Mutating a minibinder against a DUF4160 protein

The target was a bacterial DUF4160 domain-containing protein with this sequence: MFSSFDGVRIYIYPRDHNPAHFHAYYAEYEALINSRTLEIMVGELPGKQLKRVLKWAGLVQNELLDEFIRLQQL

The starting binder was a 75-residue minibinder: QDEIVLYYLRQAYSTSMQLYRAAKRGDSPETIDRLRRELDALLQQAAENDIDGFWKDYVKNTFGRKERRVEKLLQ

The two are predicted to dock like this:
């Protein structure tokens, strides 16, 4: 688990597909979010949780990208 | 290429959520079966367009998990 807040769980997986992305889970919702564009690739989150995730992701975007890159090299 | 796969995956996700909500509400077996067929068709289209298989593990893990949740609701 990369991060957790407000019932949201953030995961970045090793040997995952390009483009660089992270997974966000909230209750029954799942979203795959592009780490460079911060746009949803697949899935959805409720509007409040999505806003919170995107605000957070903007603050830690370089860390998201670095972790994705690191995990592809394992 | 990935745009076509993502198009079908986005629709598959939306249909899977409709299926989950329908199962949770106790909707008719006819509604459940229709949504199931729609989901299967969308996932087949995604797979046919995923030439390199980049999305195979994502599909298996994500929609497998959702399928198990629906099965539990329907018993």
């Amino acid at each position: 688990m990369f991060s957790s807040f407000d019932g949201v769980r953030i995961y970045i997986y090793p040997r995952d597909h390009n483009p660089a992305h992270f997974h966000a889970y909230y209750a029954e919702y799942e979203a795959l979010i592009n780490s460079r564009t911060l746009e949803i690739m697949v899935g959805e989150l409720p509007g409040k949780q999505l806003k919170r995730v995107l605000k957070w992701a903007g603050l830690v975007q370089n860390e998201l990208l670095d972790e994705f890159i690191r995990l592809q090299q394992l | 290429q990935d745009e076509i796969v993502l198009y079908y995956l986005r629709q598959a996700y939306s249909t899977s959520m409709q299926l989950y909500r329908a199962a949770k509400r106790g909707d008719s077996p006819e509604t459940i079966d229709r949504l199931r067929r729609e989901l299967d068709a969308l996932l087949q289209q995604a797979a046919e367009n995923d030439i390199d298989g980049f999305w195979k593990d994502y599909v298996k893990n994500t929609f497998g998990r959702k399928e198990r949740r629906v099965e539990k609701l329907l018993q």

All structures and effects on binding described here were predicted from computer models of the interface rather than measured.

The first design changed the binder's Met17 to Tyr and Tyr20 to His, both in helix 1. Met17 had rested against the target's Glu28 and Tyr29, and Tyr20 against the same Glu28. Applied to this binder, the pair was predicted to be detrimental to binding. The variant could not be placed reliably on the target, so neither mutation could be singled out. The starting binder remained the parent, the best design so far and the base for the next mutation.

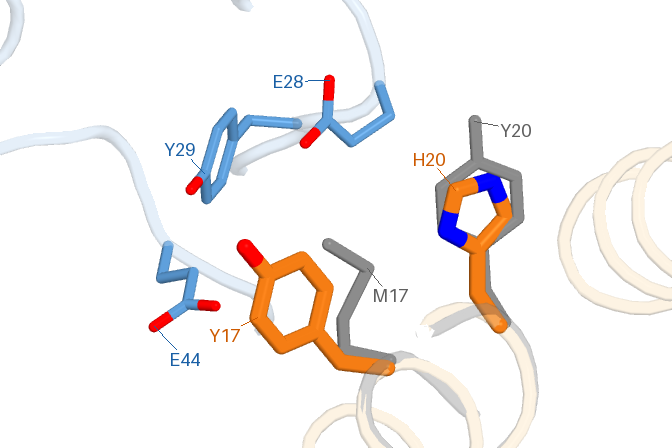
Met17 to Tyr and Tyr20 to His are laid onto the parent's pose, with old side chains gray, new ones orange, and target Glu28, Tyr29 and Glu44 blue. These views use one predicted model apiece and draw its polar contacts as dashes; the text counts only contacts that most of the models share.

In helix 3 of the binder, Arg65, which formed a salt bridge with target Glu30, was changed to Gln. The substitution reduced predicted affinity and was discarded. No dependable binding geometry emerged. Glutamine can donate hydrogen bonds but is shorter than arginine and uncharged, so the loss of the charge pair was the likely cost.

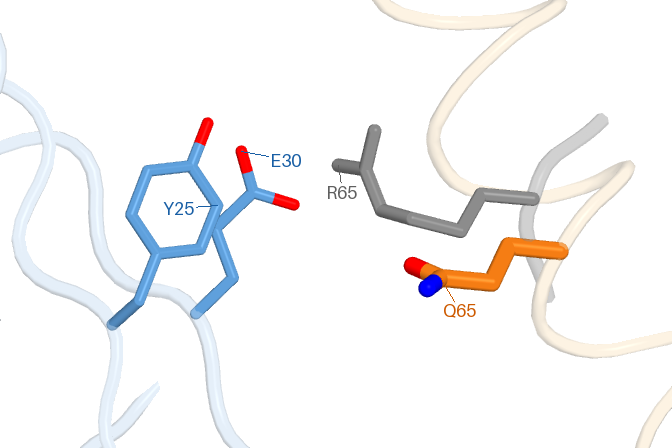
Arg65 to Gln is shown beside target Tyr25 and Glu30.

The next mutation was Arg10 to Glu in helix 1, where the arginine had made a hydrogen bond to the backbone of target Met41. With glutamate there, the binder was predicted to hold the target far less firmly, and Arg10 was kept. The variant's position on the target was uncertain. A charged glutamate cannot donate a hydrogen bond to a backbone carbonyl, and it may also have been repelled by a site that already carried several glutamates.

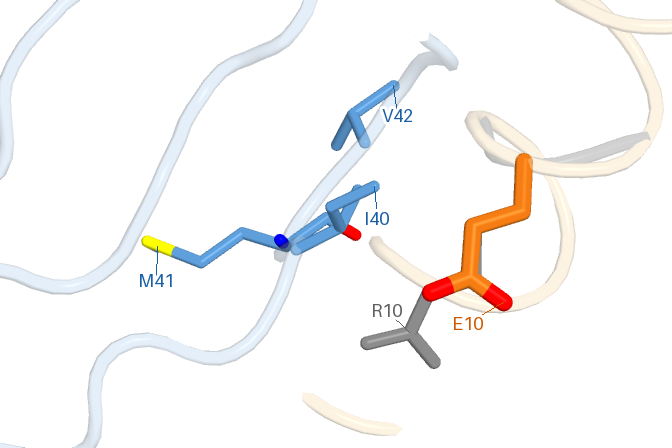
Arg10 to Glu is laid onto the parent's pose near target Ile40, Met41 and Val42.

Leu6 to Val was then combined with Arg65 to Lys. Binder Leu6 had only grazed target Met41 and Val42, while Arg65 paired with target Glu30. This form of the binder was expected to grip less tightly and was set aside. It had no well-defined bound arrangement. Lysine keeps the positive charge, so the reach and forked tip of arginine may have mattered, although the shorter valine could equally have been responsible.

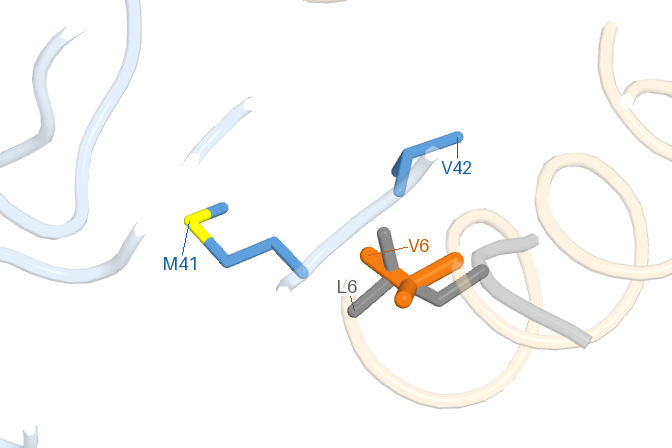
Leu6 to Val is shown with target Met41 and Val42.

Another design made the mutations Leu6 to Arg and Thr62 to Arg. Both original residues made only light contact, Leu6 with target Met41 and Val42, and Thr62, in helix 3, with target Glu30. In this variant the computed association was weaker than in the parent, which was retained. The models did not settle on a placement. One long, charged side chain may have suited the nonpolar patch poorly, or the other may have crowded the arginines already around target Glu30.

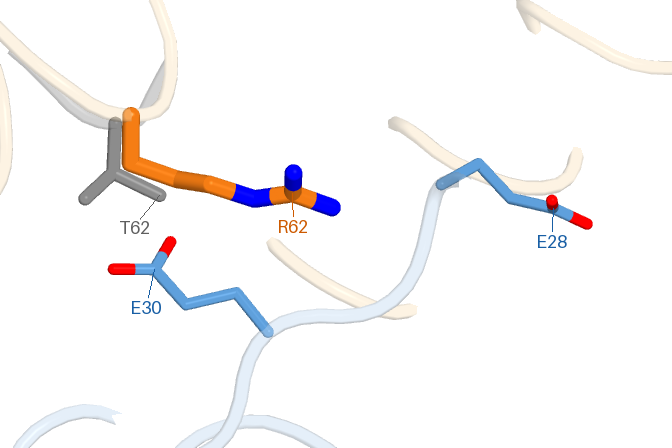
Thr62 to Arg is shown near target Glu28 and Glu30.

Tyr13 to Asp was paired with Phe54 to Tyr. From helix 1, binder Tyr13 had hydrogen bonded to the backbone of target Glu30 and lain against that residue, Gly43 and Glu44. Phe54, in a binder loop, had touched target His17. Together the mutations were predicted to be harmful to binding, and neither was kept. No reliable complex was obtained. Aspartate plausibly covered less surface than the ring and brought a negative charge between acidic residues, but its effect was not separated from that of Tyr54.

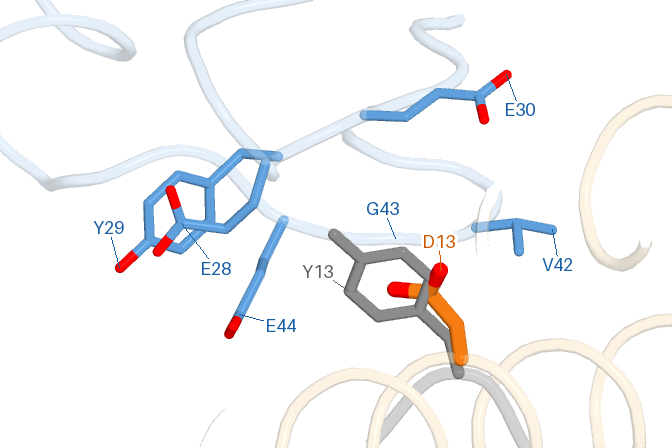
Tyr13 to Asp is shown among target residues including Glu30, Gly43 and Glu44.

Binder Phe54, whose ring lay against target His17, was next changed to Arg on its own. The substitution greatly enhanced predicted affinity, and this design became the parent. Arg54 formed a hydrogen bond to the backbone of target Asn18. The gain could have come from that bond or simply from removing a bulky aromatic ring beside a polar target loop, and this comparison alone could not distinguish the two.

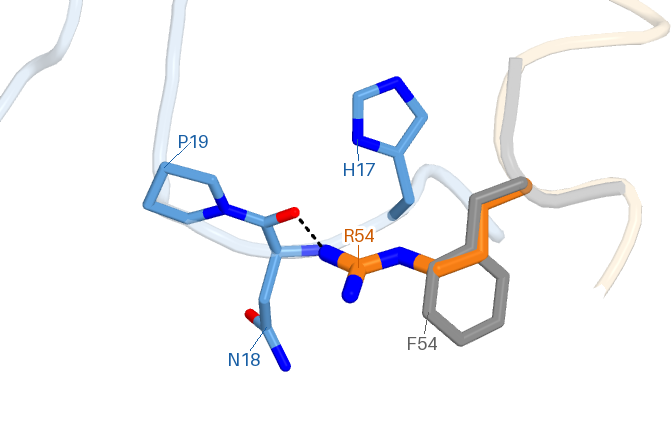
Phe54 to Arg is shown beside target His17, Asn18 and Pro19.

On the new parent, Lys60 was changed to Arg at a helix 3 position that had no persistent contact with the target. With this mutation, the modelled binder held the target about as firmly as before, and the lysine stayed. Arginine found no lasting partner either. Exchanging one positive side chain for another outside the interface presumably altered little.

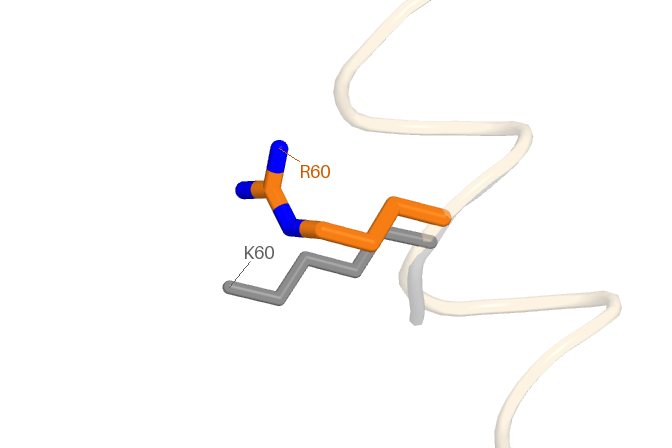
Lys60 to Arg is shown with no target residue close enough to draw.

The following design joined Tyr13 to Thr with Tyr20 to His. The first tyrosine had bonded to the backbone of target Glu30 and also covered Gly43 and Glu44, and the second had leaned on target Glu28. This form was predicted to grip the target far less tightly and was dropped. Its binding geometry was unresolved. Threonine keeps a hydroxyl but holds it much closer to the helix, probably too far from the target backbone, and His20 may have added to the loss.

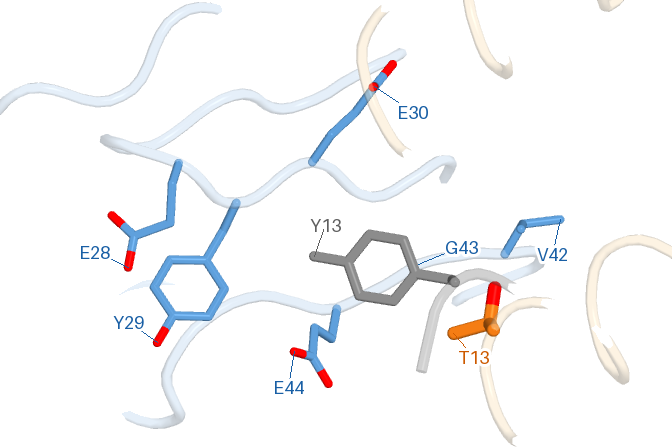
Tyr13 to Thr is shown with nearby target residues including Glu30, Gly43 and Glu44.

Leu6 to Phe and Met17 to Leu both exchanged one nonpolar side chain of helix 1 for another. Leu6 had brushed target Met41 and Val42, and Met17 had met target Glu28 and Tyr29. Predicted binding in this variant was much weaker than in the parent, so both original residues stayed. There was no trustworthy bound structure to explain the result. Shape may have mattered, since phenylalanine is bulkier than leucine and branched leucine is less adaptable than methionine.

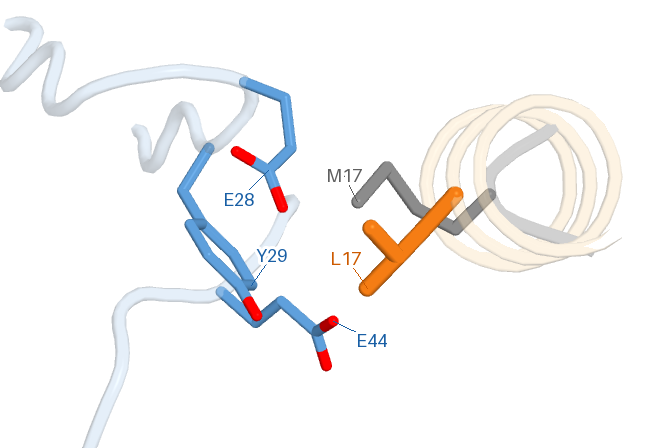
Met17 to Leu is shown near target Glu28, Tyr29 and Glu44.

Tyr20 to Gln was tested with Arg69 to Met. Binder Tyr20 had rested on target Glu28, and Arg69, in helix 3, had formed a salt bridge with target Glu30. Applied to the parent, these mutations were predicted to be detrimental and were not adopted. Gln20 scarcely reached Glu28, and Met69 had no stable contact. Elsewhere, binder Arg10 gained contact with target Val42 as Leu9 lost it, and binder Lys66 bonded to the backbone of target Glu28. These adjustments apparently did not make up for the lost ring contact and charge pair.

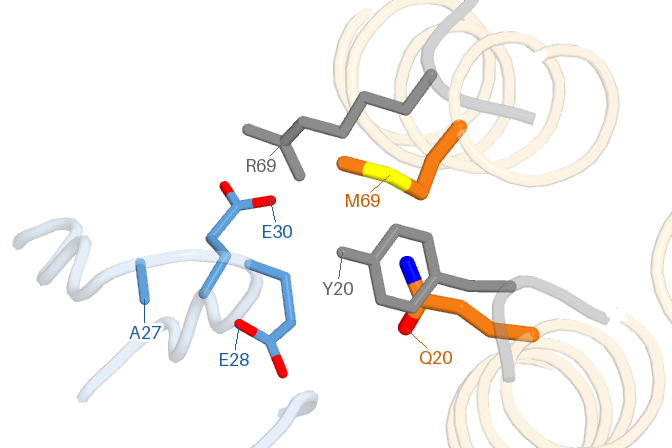
Arg69 to Met and Tyr20 to Gln are shown with target Ala27, Glu28 and Glu30.

The next design changed Arg54 to Phe and Lys66 to Ala. Arg54 had bonded to the backbone of target Asn18, while Lys66, in helix 3, had only skimmed target Glu28 and Glu30. The substitutions sharply reduced predicted affinity, and the parent was unchanged. Phe54 made just a glancing contact with target His17, and Ala66 made none that lasted. New contacts linked binder Arg10, Thr62 and Arg69 to target Val42, Glu30 and Glu28, respectively. Because Phe54 to Arg alone had helped so much, its reversal was the likelier cause of the loss.

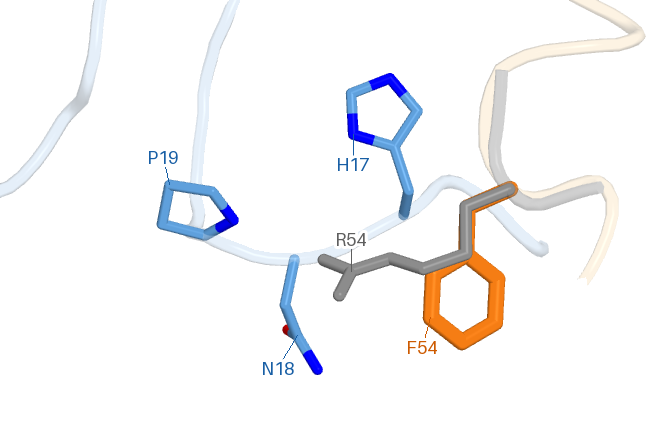
Arg54 to Phe is shown beside target His17, Asn18 and Pro19.

Met17 to Arg came together with Leu42 to Phe. Binder Met17 had touched target Glu28 and Tyr29, whereas binder Leu42, in helix 2, had no regular target partner. With these mutations, the binder was expected to hold the target far less firmly, and both were rejected. Arg17 formed a salt bridge with target Glu44, and Phe42 stayed out of the interface. However, binder Tyr20 lost its contact with target Glu28, and binder Arg54 its bond to target Asn18. Either mutation may have shifted the fit enough to outweigh the new salt bridge.

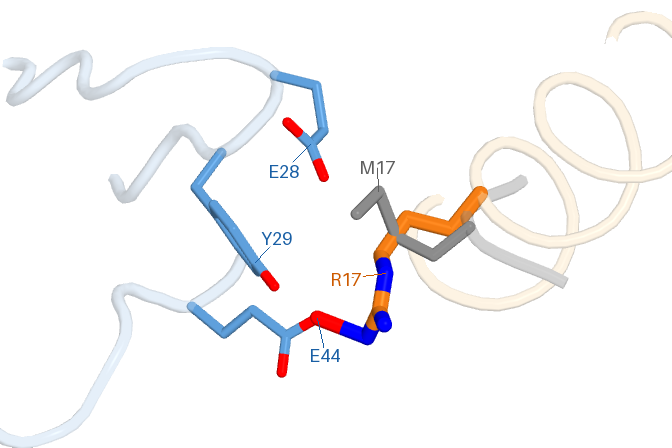
Met17 to Arg is shown with target Glu28, Tyr29 and Glu44.

Gln1 to Ser, at the binder's amino terminus, was combined with Asn49 to His in helix 2. Neither original residue had consistently touched the target. This form was predicted to grip more tightly and became the parent, carrying both mutations along with Arg54. Ser1 and His49 also lacked lasting target contacts, so the interface did not explain the gain, and neither mutation could be credited alone.

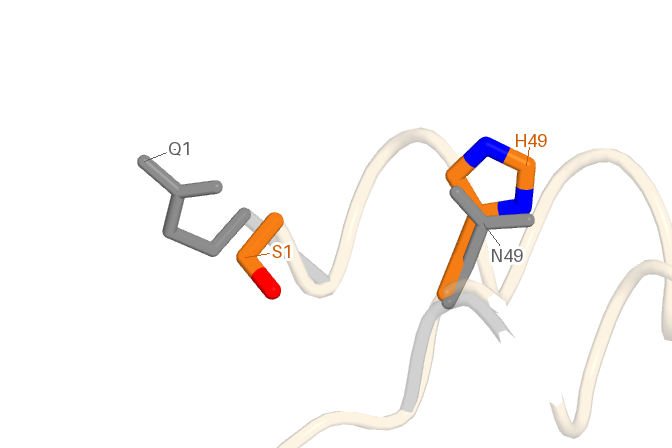
Gln1 to Ser and Asn49 to His are shown with no target residue near enough to draw.

Pro29 to Ala was then made alongside Lys66 to Ala. Binder Pro29, in helix 2, had lain outside the interface, and Lys66 had lightly touched target Glu28 and Glu30. In this variant the computed association was stronger than in the parent, and both mutations were carried forward. Neither alanine engaged the target, but binder Thr62 gained a hydrogen bond to target Glu30, and binder Leu6 and Arg10 replaced Leu9 against target Val42. The Thr62 bond had also appeared in the earlier design containing Ala66, suggesting that trimming the lysine let its neighbors settle differently. Replacing proline may also have steadied helix 2, and the two effects were not separated.

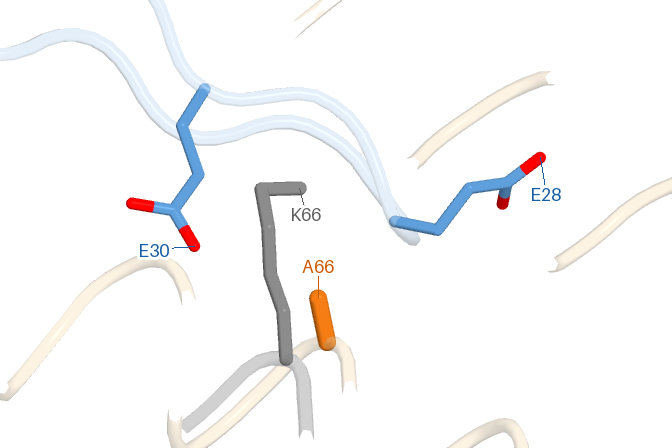
Lys66 to Ala is shown near target Glu28 and Glu30.

In helix 3, Trp55 to Val was paired with Arg65 to Leu. The tryptophan had spread across target His17, Leu32 and Met41, and the arginine had bridged to target Glu30. On this parent, the pair was predicted to be highly detrimental to binding and was discarded. The variant could not be positioned with confidence. Valine cannot span the surface that an indole ring covers, and leucine cannot pair with a carboxylate, so either loss could have contributed.

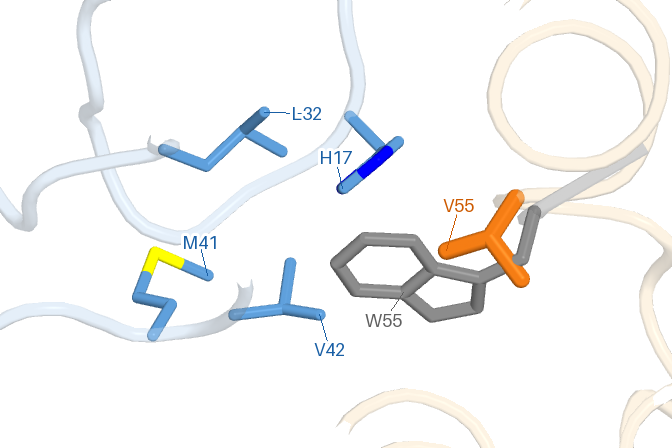
Trp55 to Val is laid onto the parent's pose near target His17, Leu32, Met41 and Val42.

Trp55 to Gln was tried with Tyr58 to Leu. Both binder rings had contacted target Leu32, with Trp55 also reaching target His17 and Met41, and Tyr58 reaching target Val42. The substitutions greatly reduced predicted affinity, and the rings were retained. No clear bound arrangement was found. A polar glutamine and a smaller leucine probably covered this largely hydrophobic patch poorly, although their separate shares were unknown.

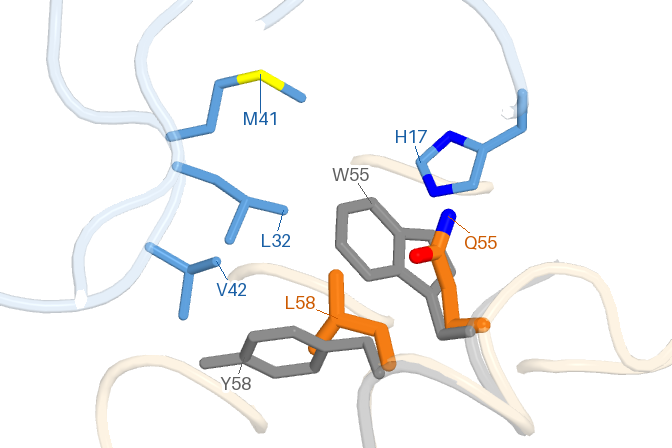
Tyr58 to Leu and Trp55 to Gln are laid onto the parent's pose beside target His17, Leu32, Met41 and Val42.

Binder Arg54, which in this parent touched target His17 and bonded to the backbone of target Asn18, was changed to Ala. With alanine, the binder was predicted to hold the target about as firmly, and the parent was kept. Ala54 still touched His17 but lacked the hydrogen bond. That bond therefore seemed dispensable, and the earlier gain at this position more likely came from removing phenylalanine.

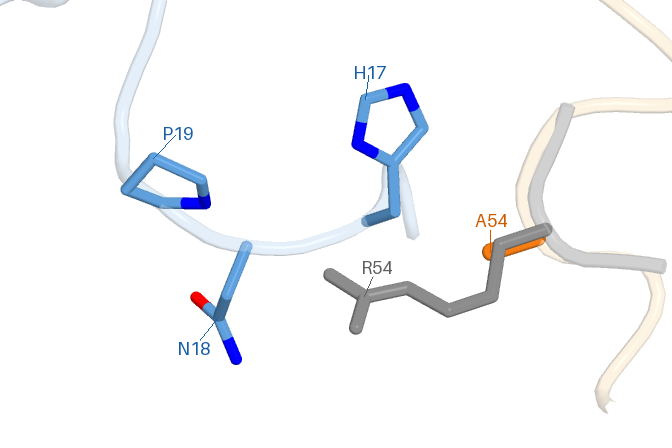
Arg54 to Ala is shown beside target His17, Asn18 and Pro19.

The best design overall carried Gln1 to Ser, Pro29 to Ala, Asn49 to His, Phe54 to Arg and Lys66 to Ala. Its interface was modelled with confidence, and it was predicted to bind far better than the starting binder. Its sequence was: SDEIVLYYLRQAYSTSMQLYRAAKRGDSAETIDRLRRELDALLQQAAEHDIDGRWKDYVKNTFGRAERRVEKLLQ

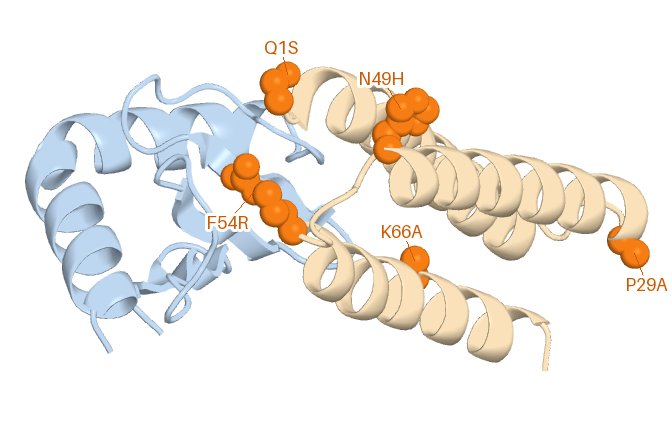
The final complex is shown with the target pale blue, the binder pale orange, and the side chains that differ from the start as orange spheres.

Against this target, the predictions favored a binder that covered the nonpolar patch and supplied partners for the nearby glutamates and exposed backbone. On helix 3, that meant large aromatic residues, Trp55 and Tyr58, over target Leu32, Met41 and Val42. It also meant Arg65 and the small hydroxyl-bearing Thr62 at target Glu30, with Arg69 close by, bonded in the final model to the backbone of target Glu28. On helix 1, it meant long hydrogen bond donors, Arg10 and Tyr13, reaching the backbone of target Met41 and Glu30. Alongside them, binder Leu6 met target Val42, flexible Met17 met target Tyr29, and the Tyr20 ring met target Glu28. Of these positions, only 10 and 65 were tested singly, so the other preferences were less certain.

At binder position 54, beside target His17 and Asn18, the predictions favored arginine or alanine over phenylalanine, and a small residue at position 66 was compatible with better predicted binding. They disfavored an acidic residue at position 10, loss of the charge at position 65, and designs that shrank the aromatic side chains at positions 13, 20, 55 and 58.